# Designing a nanobody against a Mailhella CesT family chaperone

The target is a CesT family type III secretion system chaperone from Mailhella, and the binder is a 126-residue nanobody. All structures and binding effects here come from computation, not from measurements at the bench.

Target sequence: MLEHEIEAFGRRIGLESLSFSPEGLVRLDIANIGSFYLEKAEDNGRGEILAYLSAPLPEHDTAAVRRLLALCDYRRGLPMPLAAGFFSGRGMLLTRMEEEKVTAASLENALRFLADLMHGA

Starting design: QVQLVESGGGLVQAGDSLRLSCAASGRTFLIAVTAWFRQAPGKEREFVAAIKWDDGSTYYADSVRGRFTISKDNAKNTVNLRMNSLKSEDTAIYYCAAARIYNPDLLYRASFYDYWGQGTQVTVSS

The predicted pose of the binder on its target:
Amino acid sequence: MLEHEIEAFGRRIGLESLSFSPEGLVRLDIANIGSFYLEKAEDNGRGEILAYLSAPLPEHDTAAVRRLLALCDYRRGLPMPLAAGFFSGRGMLLTRMEEEKVTAASLENALRFLADLMHGA
Amino acid sequence: QVQLVESGGGLVQAGDSLRLSCAASGRTFLIAVTAWFRQAPGKEREFVAAIKWDDGSTYYADSVRGRFTISKDNAKNTVNLRMNSLKSEDTAIYYCAAARIYNPDLLYRASFYDYWGQGTQVTVSS
């Protein structure tokens, strides 16, 4: 079921036969957007999918770093859970989904959500 | 759109070296990875080498590892393939290809690539 949804997600973005690696990871380096990852995880014994996007963010651009970290302000009312981080010249945004609720559409929505937030100015 | 133009093909003798170039133009910011494929008569296109545009990581088919070198000139949006110690089995049409997305498991498949050049012939005589 999950592997079918991953393959279908791949087709929606122009890739055939997309699947998790043996380590439970999908990595997509997307030009002009960043490195998008899907990772199998577990929360309290339940399957979970982490979706995260990493992109260059120069350390000296303190306003951009502050903007990124402020995205998790509880007053924003975000449609998906969000975590943000910054490390070694790269910004990171992460959301999570219950594995059993994952669809090709929800994966594409997660990519769009993270990409829009990362590149919104 | 992205346009890819190969150059540098020709007729050489076994043991010679040759340098192929792939010039990218148009919306080159869409390129995540560039690869060379080759197709010998009666065979399917096979992967030769690839380079990621963001960090310069390189990947090679086993048949060319140690003999071929892929590199990128960032200033000119050009990807080069230096082919050393050429063998008759290297005779093929060489194609430059580019994709919007890098994935480590799919990078070797011709169907993965979004943009293709017209090809340049390399002929290695004994």
């Amino acid at each position: 079921m999950l592997e079918h949804e991953i393959e279908a997600f791949g087709r929606r973005i122009g890739l055939e036969s997309l699947s998790f690696s043996p380590e439970g990871l999908v990595r997509l380096d997307i030009a002009n957007i960043g490195s998008f990852y899907l990772e199998k995880a577990e929360d309290n014994g339940r399957g979970e999918i982490l979706a995260y996007l990493s992109a260059p963010l120069p350390e000296h651009d303190t306003a951009a770093v502050r903007r990124l970290l402020a995205l998790c302000d509880y007053r924003r009312g975000l449609p998906m859970p969000l975590a943000a981080g910054f490390f070694s010249g790269r910004g990171m945004l992460l959301t999570r989904m219950e594995e059993e609720k994952v669809t090709a559409a929800s994966l594409e929505n997660a990519l769009r959500f993270l990409a829009d937030l990362m590149h919104g100015a | 759109q992205v346009q890819l133009v190969e150059s540098g093909g020709g007729l050489v003798q076994a043991g010679d070296s040759l340098r192929l170039s792939c010039a990218a133009s148009g919306r080159t910011f869409l390129i995540a990875v560039t690869a060379w494929f080759r197709q010998a008569p009666g065979k399917e296109r096979e992967f030769v080498a690839a380079i990621k545009w963001d960090d310069g990581s390189t990947y090679y088919a086993d048949s060319v590892r140690g003999r071929f070198t892929i590199s990128k000139d960032n200033a000119k949006n050009t990807v080069n393939l230096r082919m050393n110690s050429l063998k008759s089995e290297d005779t093929a049409i060489y194609y430059c290809a580019a994709a919007r997305i890098y994935n480590p498991d799919l990078l070797y498949r011709a169907s993965f690539y979004d943009y293709w050049g017209q090809g340049t012939q390399v002929t290695v005589s004994s």

Numbering is sequential along each chain, with no antibody scheme applied.

The nanobody's CDR3 lies along a target strand. Binder R100 and Y102 pair backbone to backbone with the target's A31 and D29, and N103 hydrogen-bonds to the backbone of the target's R27. Between them, I101 rests against the target's I13, L15, L28 and I30. Further along CDR3, L106 and F112 cover the target's L15, and R109 hydrogen-bonds to its S17. From CDR1, F29 leans on the target's N32, while K52 in CDR2 forms a salt bridge with the target's D29.

Each variant is compared with the parent sequence, the best design up to that point.

## The CDR3 strand and its neighbours

The first variant combines F29V and R100K, and according to the prediction it is far worse at holding the target. No reliable pose emerges. Valine offers the target's N32 less surface than phenylalanine does. Lysine keeps arginine's charge and could make the same backbone bond to the target's A31, so the contacts do not explain any cost at that position.

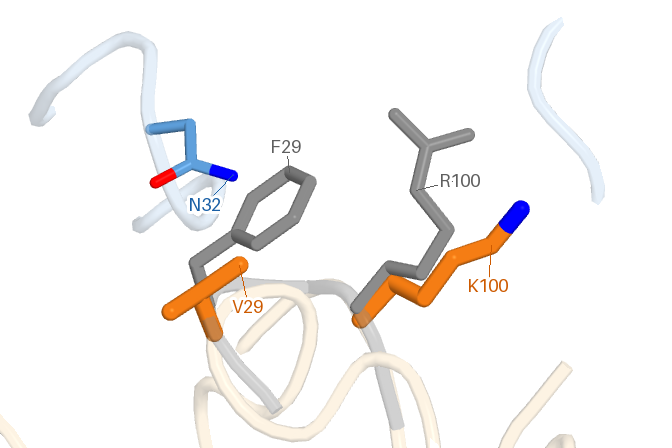
Binder swaps R100K and F29V near the target's N32, with old side chains gray, new ones orange and target residues blue. Here and below, any dashes link polar atoms that lie close in one sampled model; the text follows the consensus of the predictions, so the two can differ.

Scoring R100S with L106I suggests much poorer predicted binding, with no dependable placement. Serine retains the backbone atoms that bond to the target's A31, while isoleucine changes the shape presented to the target's L15. Either swap could be responsible.

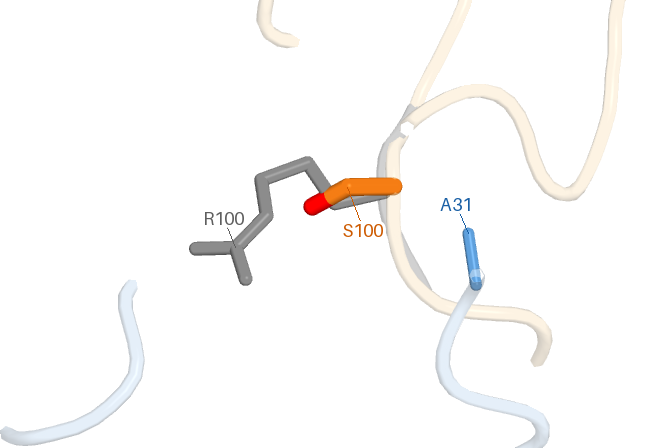
R100S beside the target's A31, with the variant laid onto the parent's pose.

The predicted effect of K52R, I101T, Y102F and L106Y on binding is strongly negative, and the pose is uncertain. Arginine could still pair with the target's D29, while position 102 loses a hydroxyl and position 106 gains a bulky ring. Threonine at 101 is a plausible culprit, since it offers a small, polar side chain to the target's hydrophobic patch.

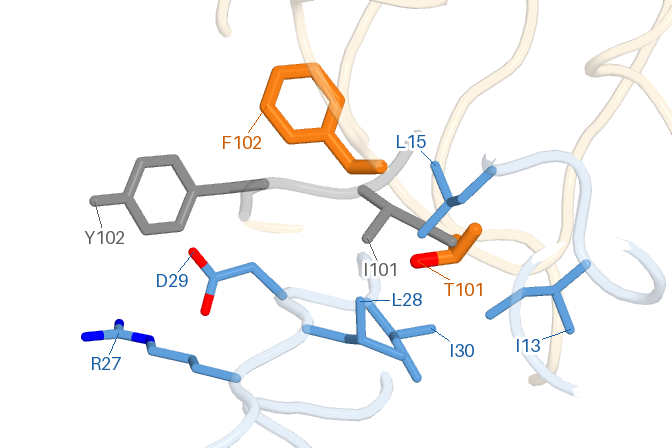
I101T and Y102F with the target's I13, L15, R27, L28, D29 and I30.

With F29W and I101V, the binder is predicted to hold the target far less well, and it finds no settled position. Tryptophan enlarges the ring beside the target's N32. Valine is one carbon shorter than isoleucine and may underfill the patch around the target's L28 and I30.

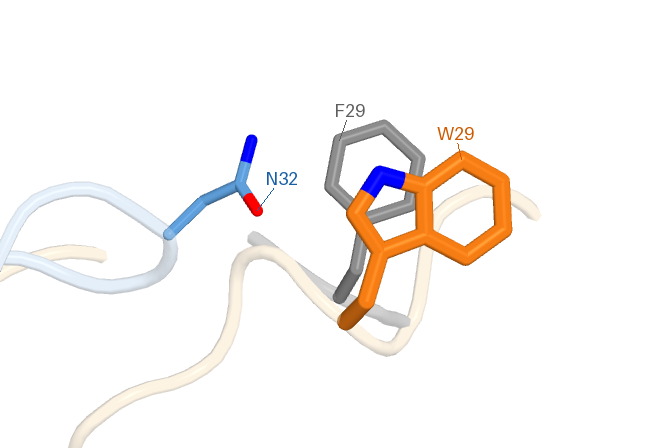
F29W beside the target's N32, overlaid on the parent's pose.

Evaluating A32I with N103D points to much weaker predicted binding, without a trustworthy pose. Binder A32 only grazes the target's D29 and A31, so isoleucine may crowd the spot. Aspartate lacks the amide NH₂ with which N103 can donate a hydrogen bond to the backbone of the target's R27.

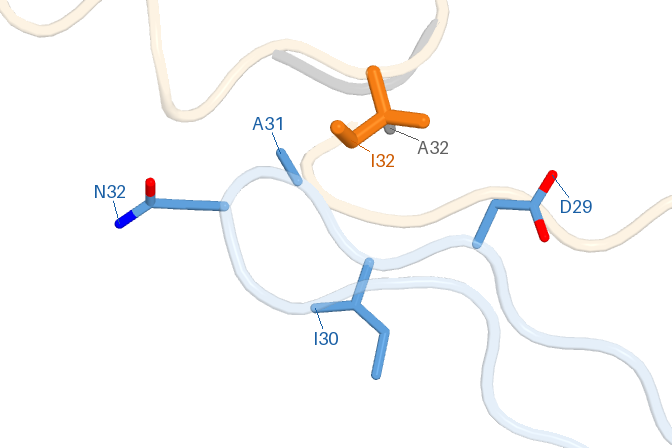
A32I near the target's D29, I30, A31 and N32, overlaid on the parent's pose.

The computed effect of I101T, Y102F, N103D and L106Y is sharply negative. No clear pose forms. This variant leaves binder K52 intact, so the remaining swaps are costly without K52R. Polarity at 101 and charge at 103 may both disturb the CDR3 stretch that meets the target's L28.

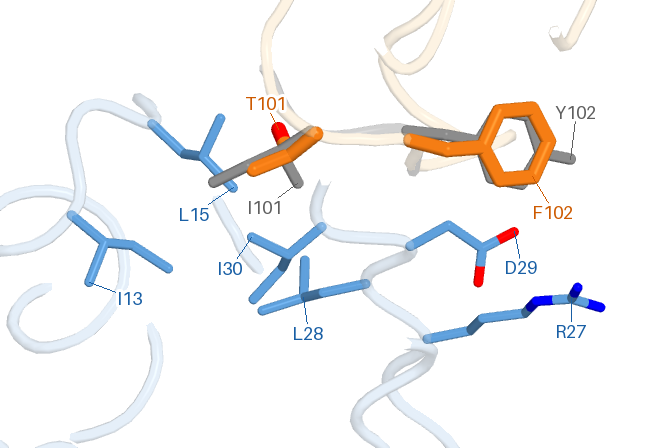
I101T and Y102F with the target's I13, L15 and R27 to I30, overlaid on the parent's pose.

## CDR1, CDR2 and the hydrophobic patch

According to the prediction, F29P with D54N leaves the binder far worse at holding the target, and its placement is unresolved. Asparagine should relieve the repulsion between binder D54 and the target's D29. Proline, however, removes the ring against the target's N32 and constrains the CDR1 backbone, which could outweigh any relief.

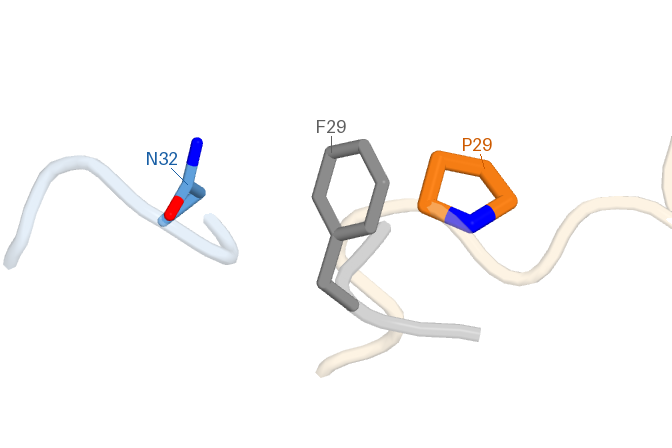
F29P beside the target's N32, overlaid on the parent's pose.

Scoring F29I with D105A suggests far poorer binding in the modelled complex, again with no firm pose. Binder D105 only brushes the target's S21, so losing the ring against the target's N32 is the more visible change. An effect of alanine on the shape of CDR3 remains possible.

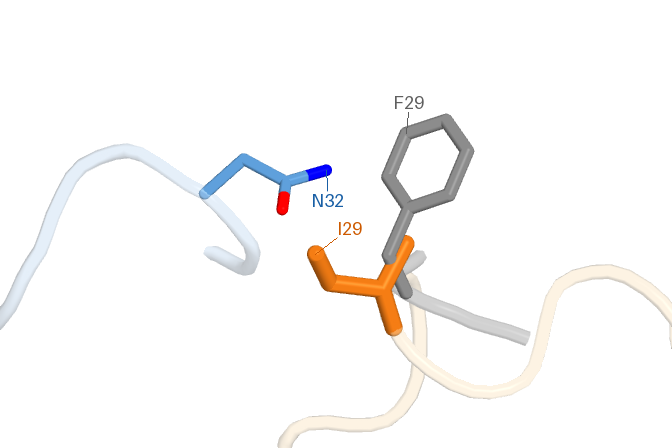
F29I beside the target's N32.

The modelled effect of D54N with I101V is strongly negative, and the complex is poorly defined. Removing a like charge near the target's D29 does not compensate for whatever is lost. Both swaps have appeared in other combinations, but neither alone, so a looser fit at 101 remains an inference.

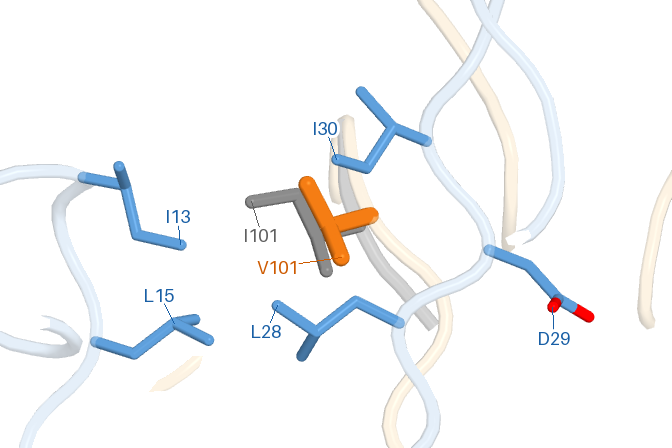
I101V with the target's I13, L15, L28, D29 and I30, overlaid on the parent's pose.

L30I with I101F is predicted to make the binder much worse at holding the target, with no credible pose. Binder L30 has only a glancing contact with the target's A31. Phenylalanine at 101 may be too bulky for the patch. Together with the threonine and valine variants, this suggests a site that is particular about shape.

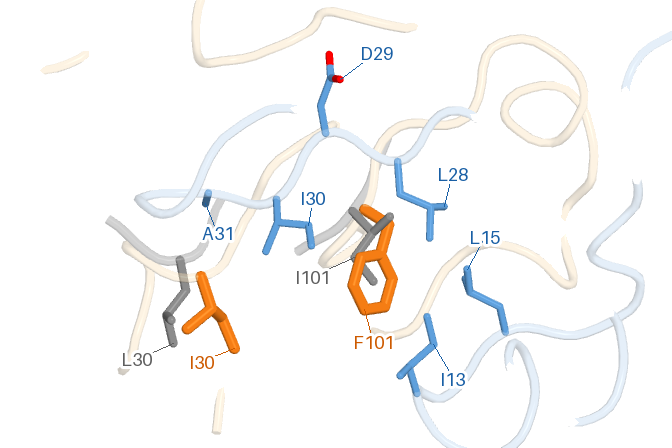
I101F and L30I with the target's I13, L15, L28, D29, I30 and A31.

## CDR3 and the target loop around L15

Scoring Y102F with F112H suggests better predicted binding, and this variant becomes the parent sequence. F102 keeps both the backbone bond and the packing with the target's D29, so the tyrosine hydroxyl appears dispensable. H112 makes lighter contact with the target's L15 than phenylalanine did, while binder S111 gains a hydrogen bond to the target's E16. The more polar histidine may suit this loop, though the credit cannot be split between the swaps.

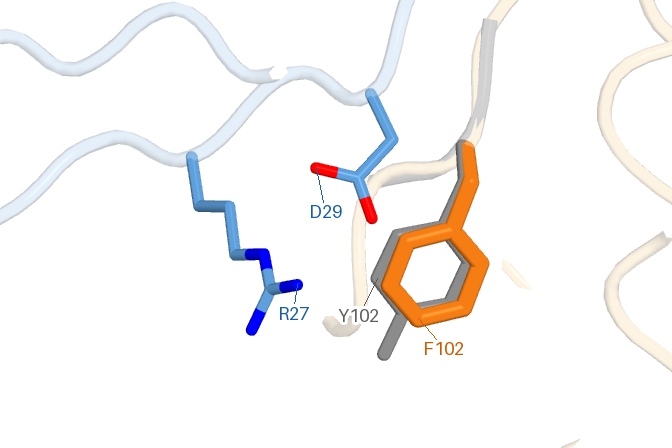
Y102F with the target's R27 and D29.

The predicted effect of L30M with L106F is positive, and both swaps are carried forward. M30 still just grazes the target's A31. Where L106 lay against the target's L15 and S17, the broader F106 covers L15, E16 and L18. Binder R100 adds packing on the target's I30 and A31, plus a hydrogen bond to the A31 backbone. These gains may outweigh the lost hydrogen bonds from binder R109 and S111 to the target's S17 and E16.

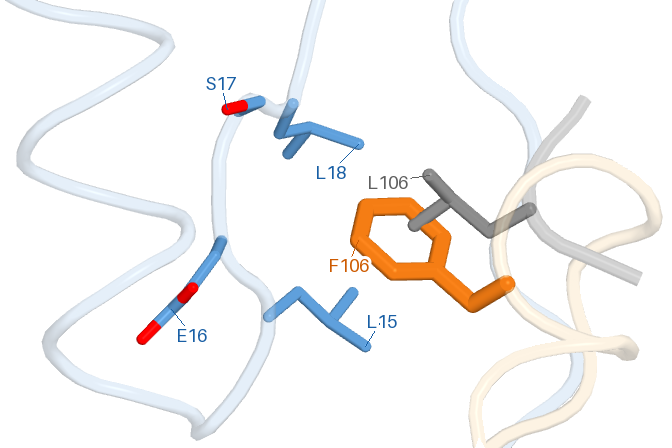
L106F with the target's L15, E16, S17 and L18.

According to the prediction, D105E, F106G, L107G and A110P together make the binder better at holding the target, giving a new parent sequence. G106 gives up the ring's contacts, E105 just reaches the target's S21, and positions 107 and 110 make no lasting contact before or after. Binder R100 loses its recent additions. Meanwhile, binder K52, N103 and P104 gain packing on the target's D29, L18 and R27, respectively. Flexible glycines and a rigid proline may let CDR3 settle differently, and a large side chain at 106 is evidently not required here.

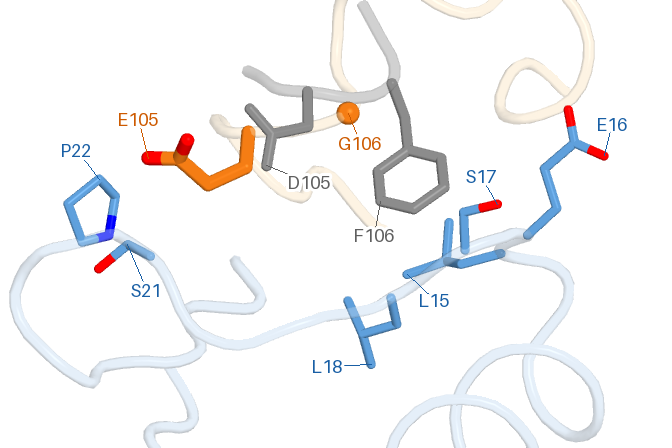
F106G and D105E with the target's L15, E16, S17, L18, S21 and P22.

## The edges of the interface

Scoring D54N with R100V suggests much poorer computed binding, and no reliable pose remains. The swaps neutralize the charge near the target's D29 and shorten the residue whose backbone bonds to the target's A31. Lysine, serine and valine at 100 have all accompanied large predicted losses, hinting that arginine matters in a way its backbone bond does not explain.

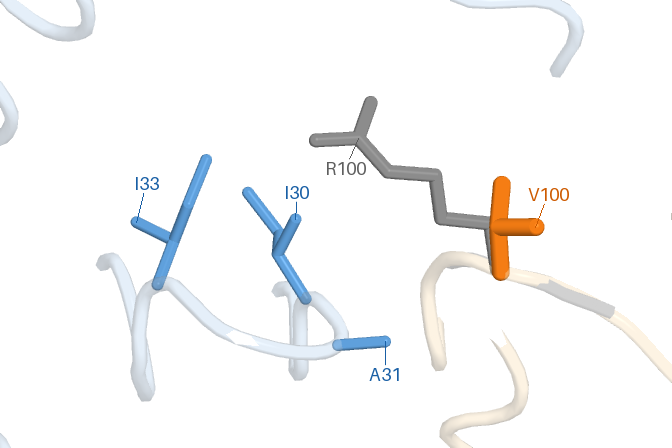
R100V near the target's I30, A31 and I33, overlaid on the parent's pose.

The computed effect of F29I, I31L, P104N and R109T is strongly negative. Binder position 29 trades a backbone hydrogen bond to the target's N32 for faint contact with A31 and N32, while position 31 still only skims the target's A31. N104 loses proline's packing on the target's R27. T109, short and neutral, cannot keep arginine's salt bridge and packing with the target's E16. Binder N103 also loses contact with the target's L18 and its bond to the R27 backbone. I101 gains packing on the target's L15, apparently too little to compensate.

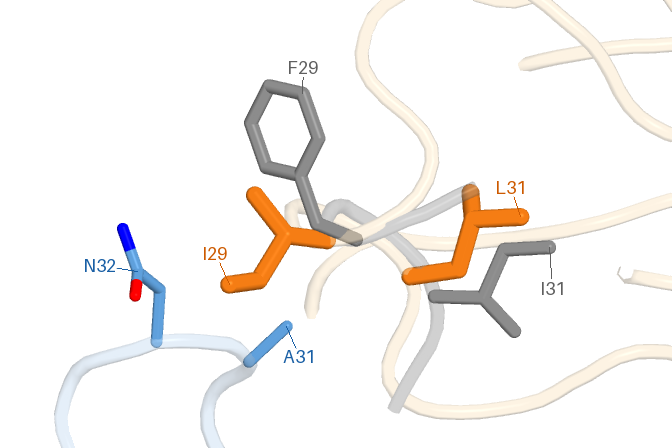
F29I and I31L with the target's A31 and N32.

## The resulting interface

The best design carries L30M, Y102F, D105E, L106G, L107G, A110P and F112H. It is predicted to bind far better than the start, with a confidently modelled interface.

Final sequence: QVQLVESGGGLVQAGDSLRLSCAASGRTFMIAVTAWFRQAPGKEREFVAAIKWDDGSTYYADSVRGRFTISKDNAKNTVNLRMNSLKSEDTAIYYCAAARIFNPEGGYRPSHYDYWGQGTQVTVSS

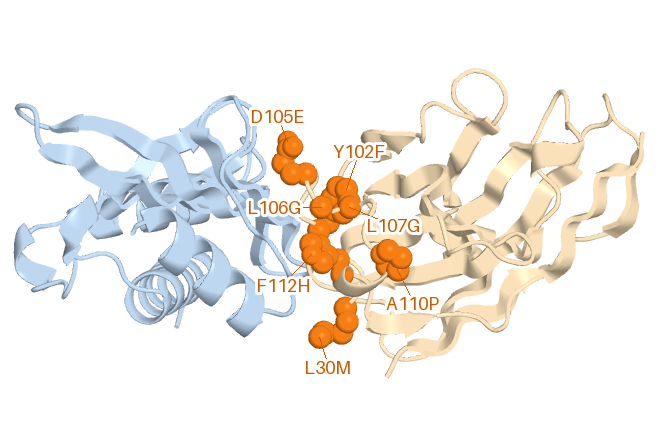
The whole final complex, with the target pale blue, the binder pale orange and side chains that differ from the start as orange spheres.

The predictions favor a CDR3 that pairs with the target's strand through the backbones of binder R100 and F102. Between them, they favor a medium, branched isoleucine at 101 against the target's I13, L28 and I30. A neutral hydrogen-bond donor at 103 and proline at 104 suit the target's R27.

Around that core, the favored design presents positive charges to the target's acids, K52 to D29 and R109 to E16. Binder S111 and H112 add hydrogen bonds to the target's E16, H112 rests on its L15, and F29 meets its N32. Position 106 can be aromatic or glycine, depending on the surrounding loop.

The predictions argue against replacing binder F29, R100 or I101, putting an acid at 103, or counting on D54N to help. Every swap comes with others, so these cautions are inferences from combinations.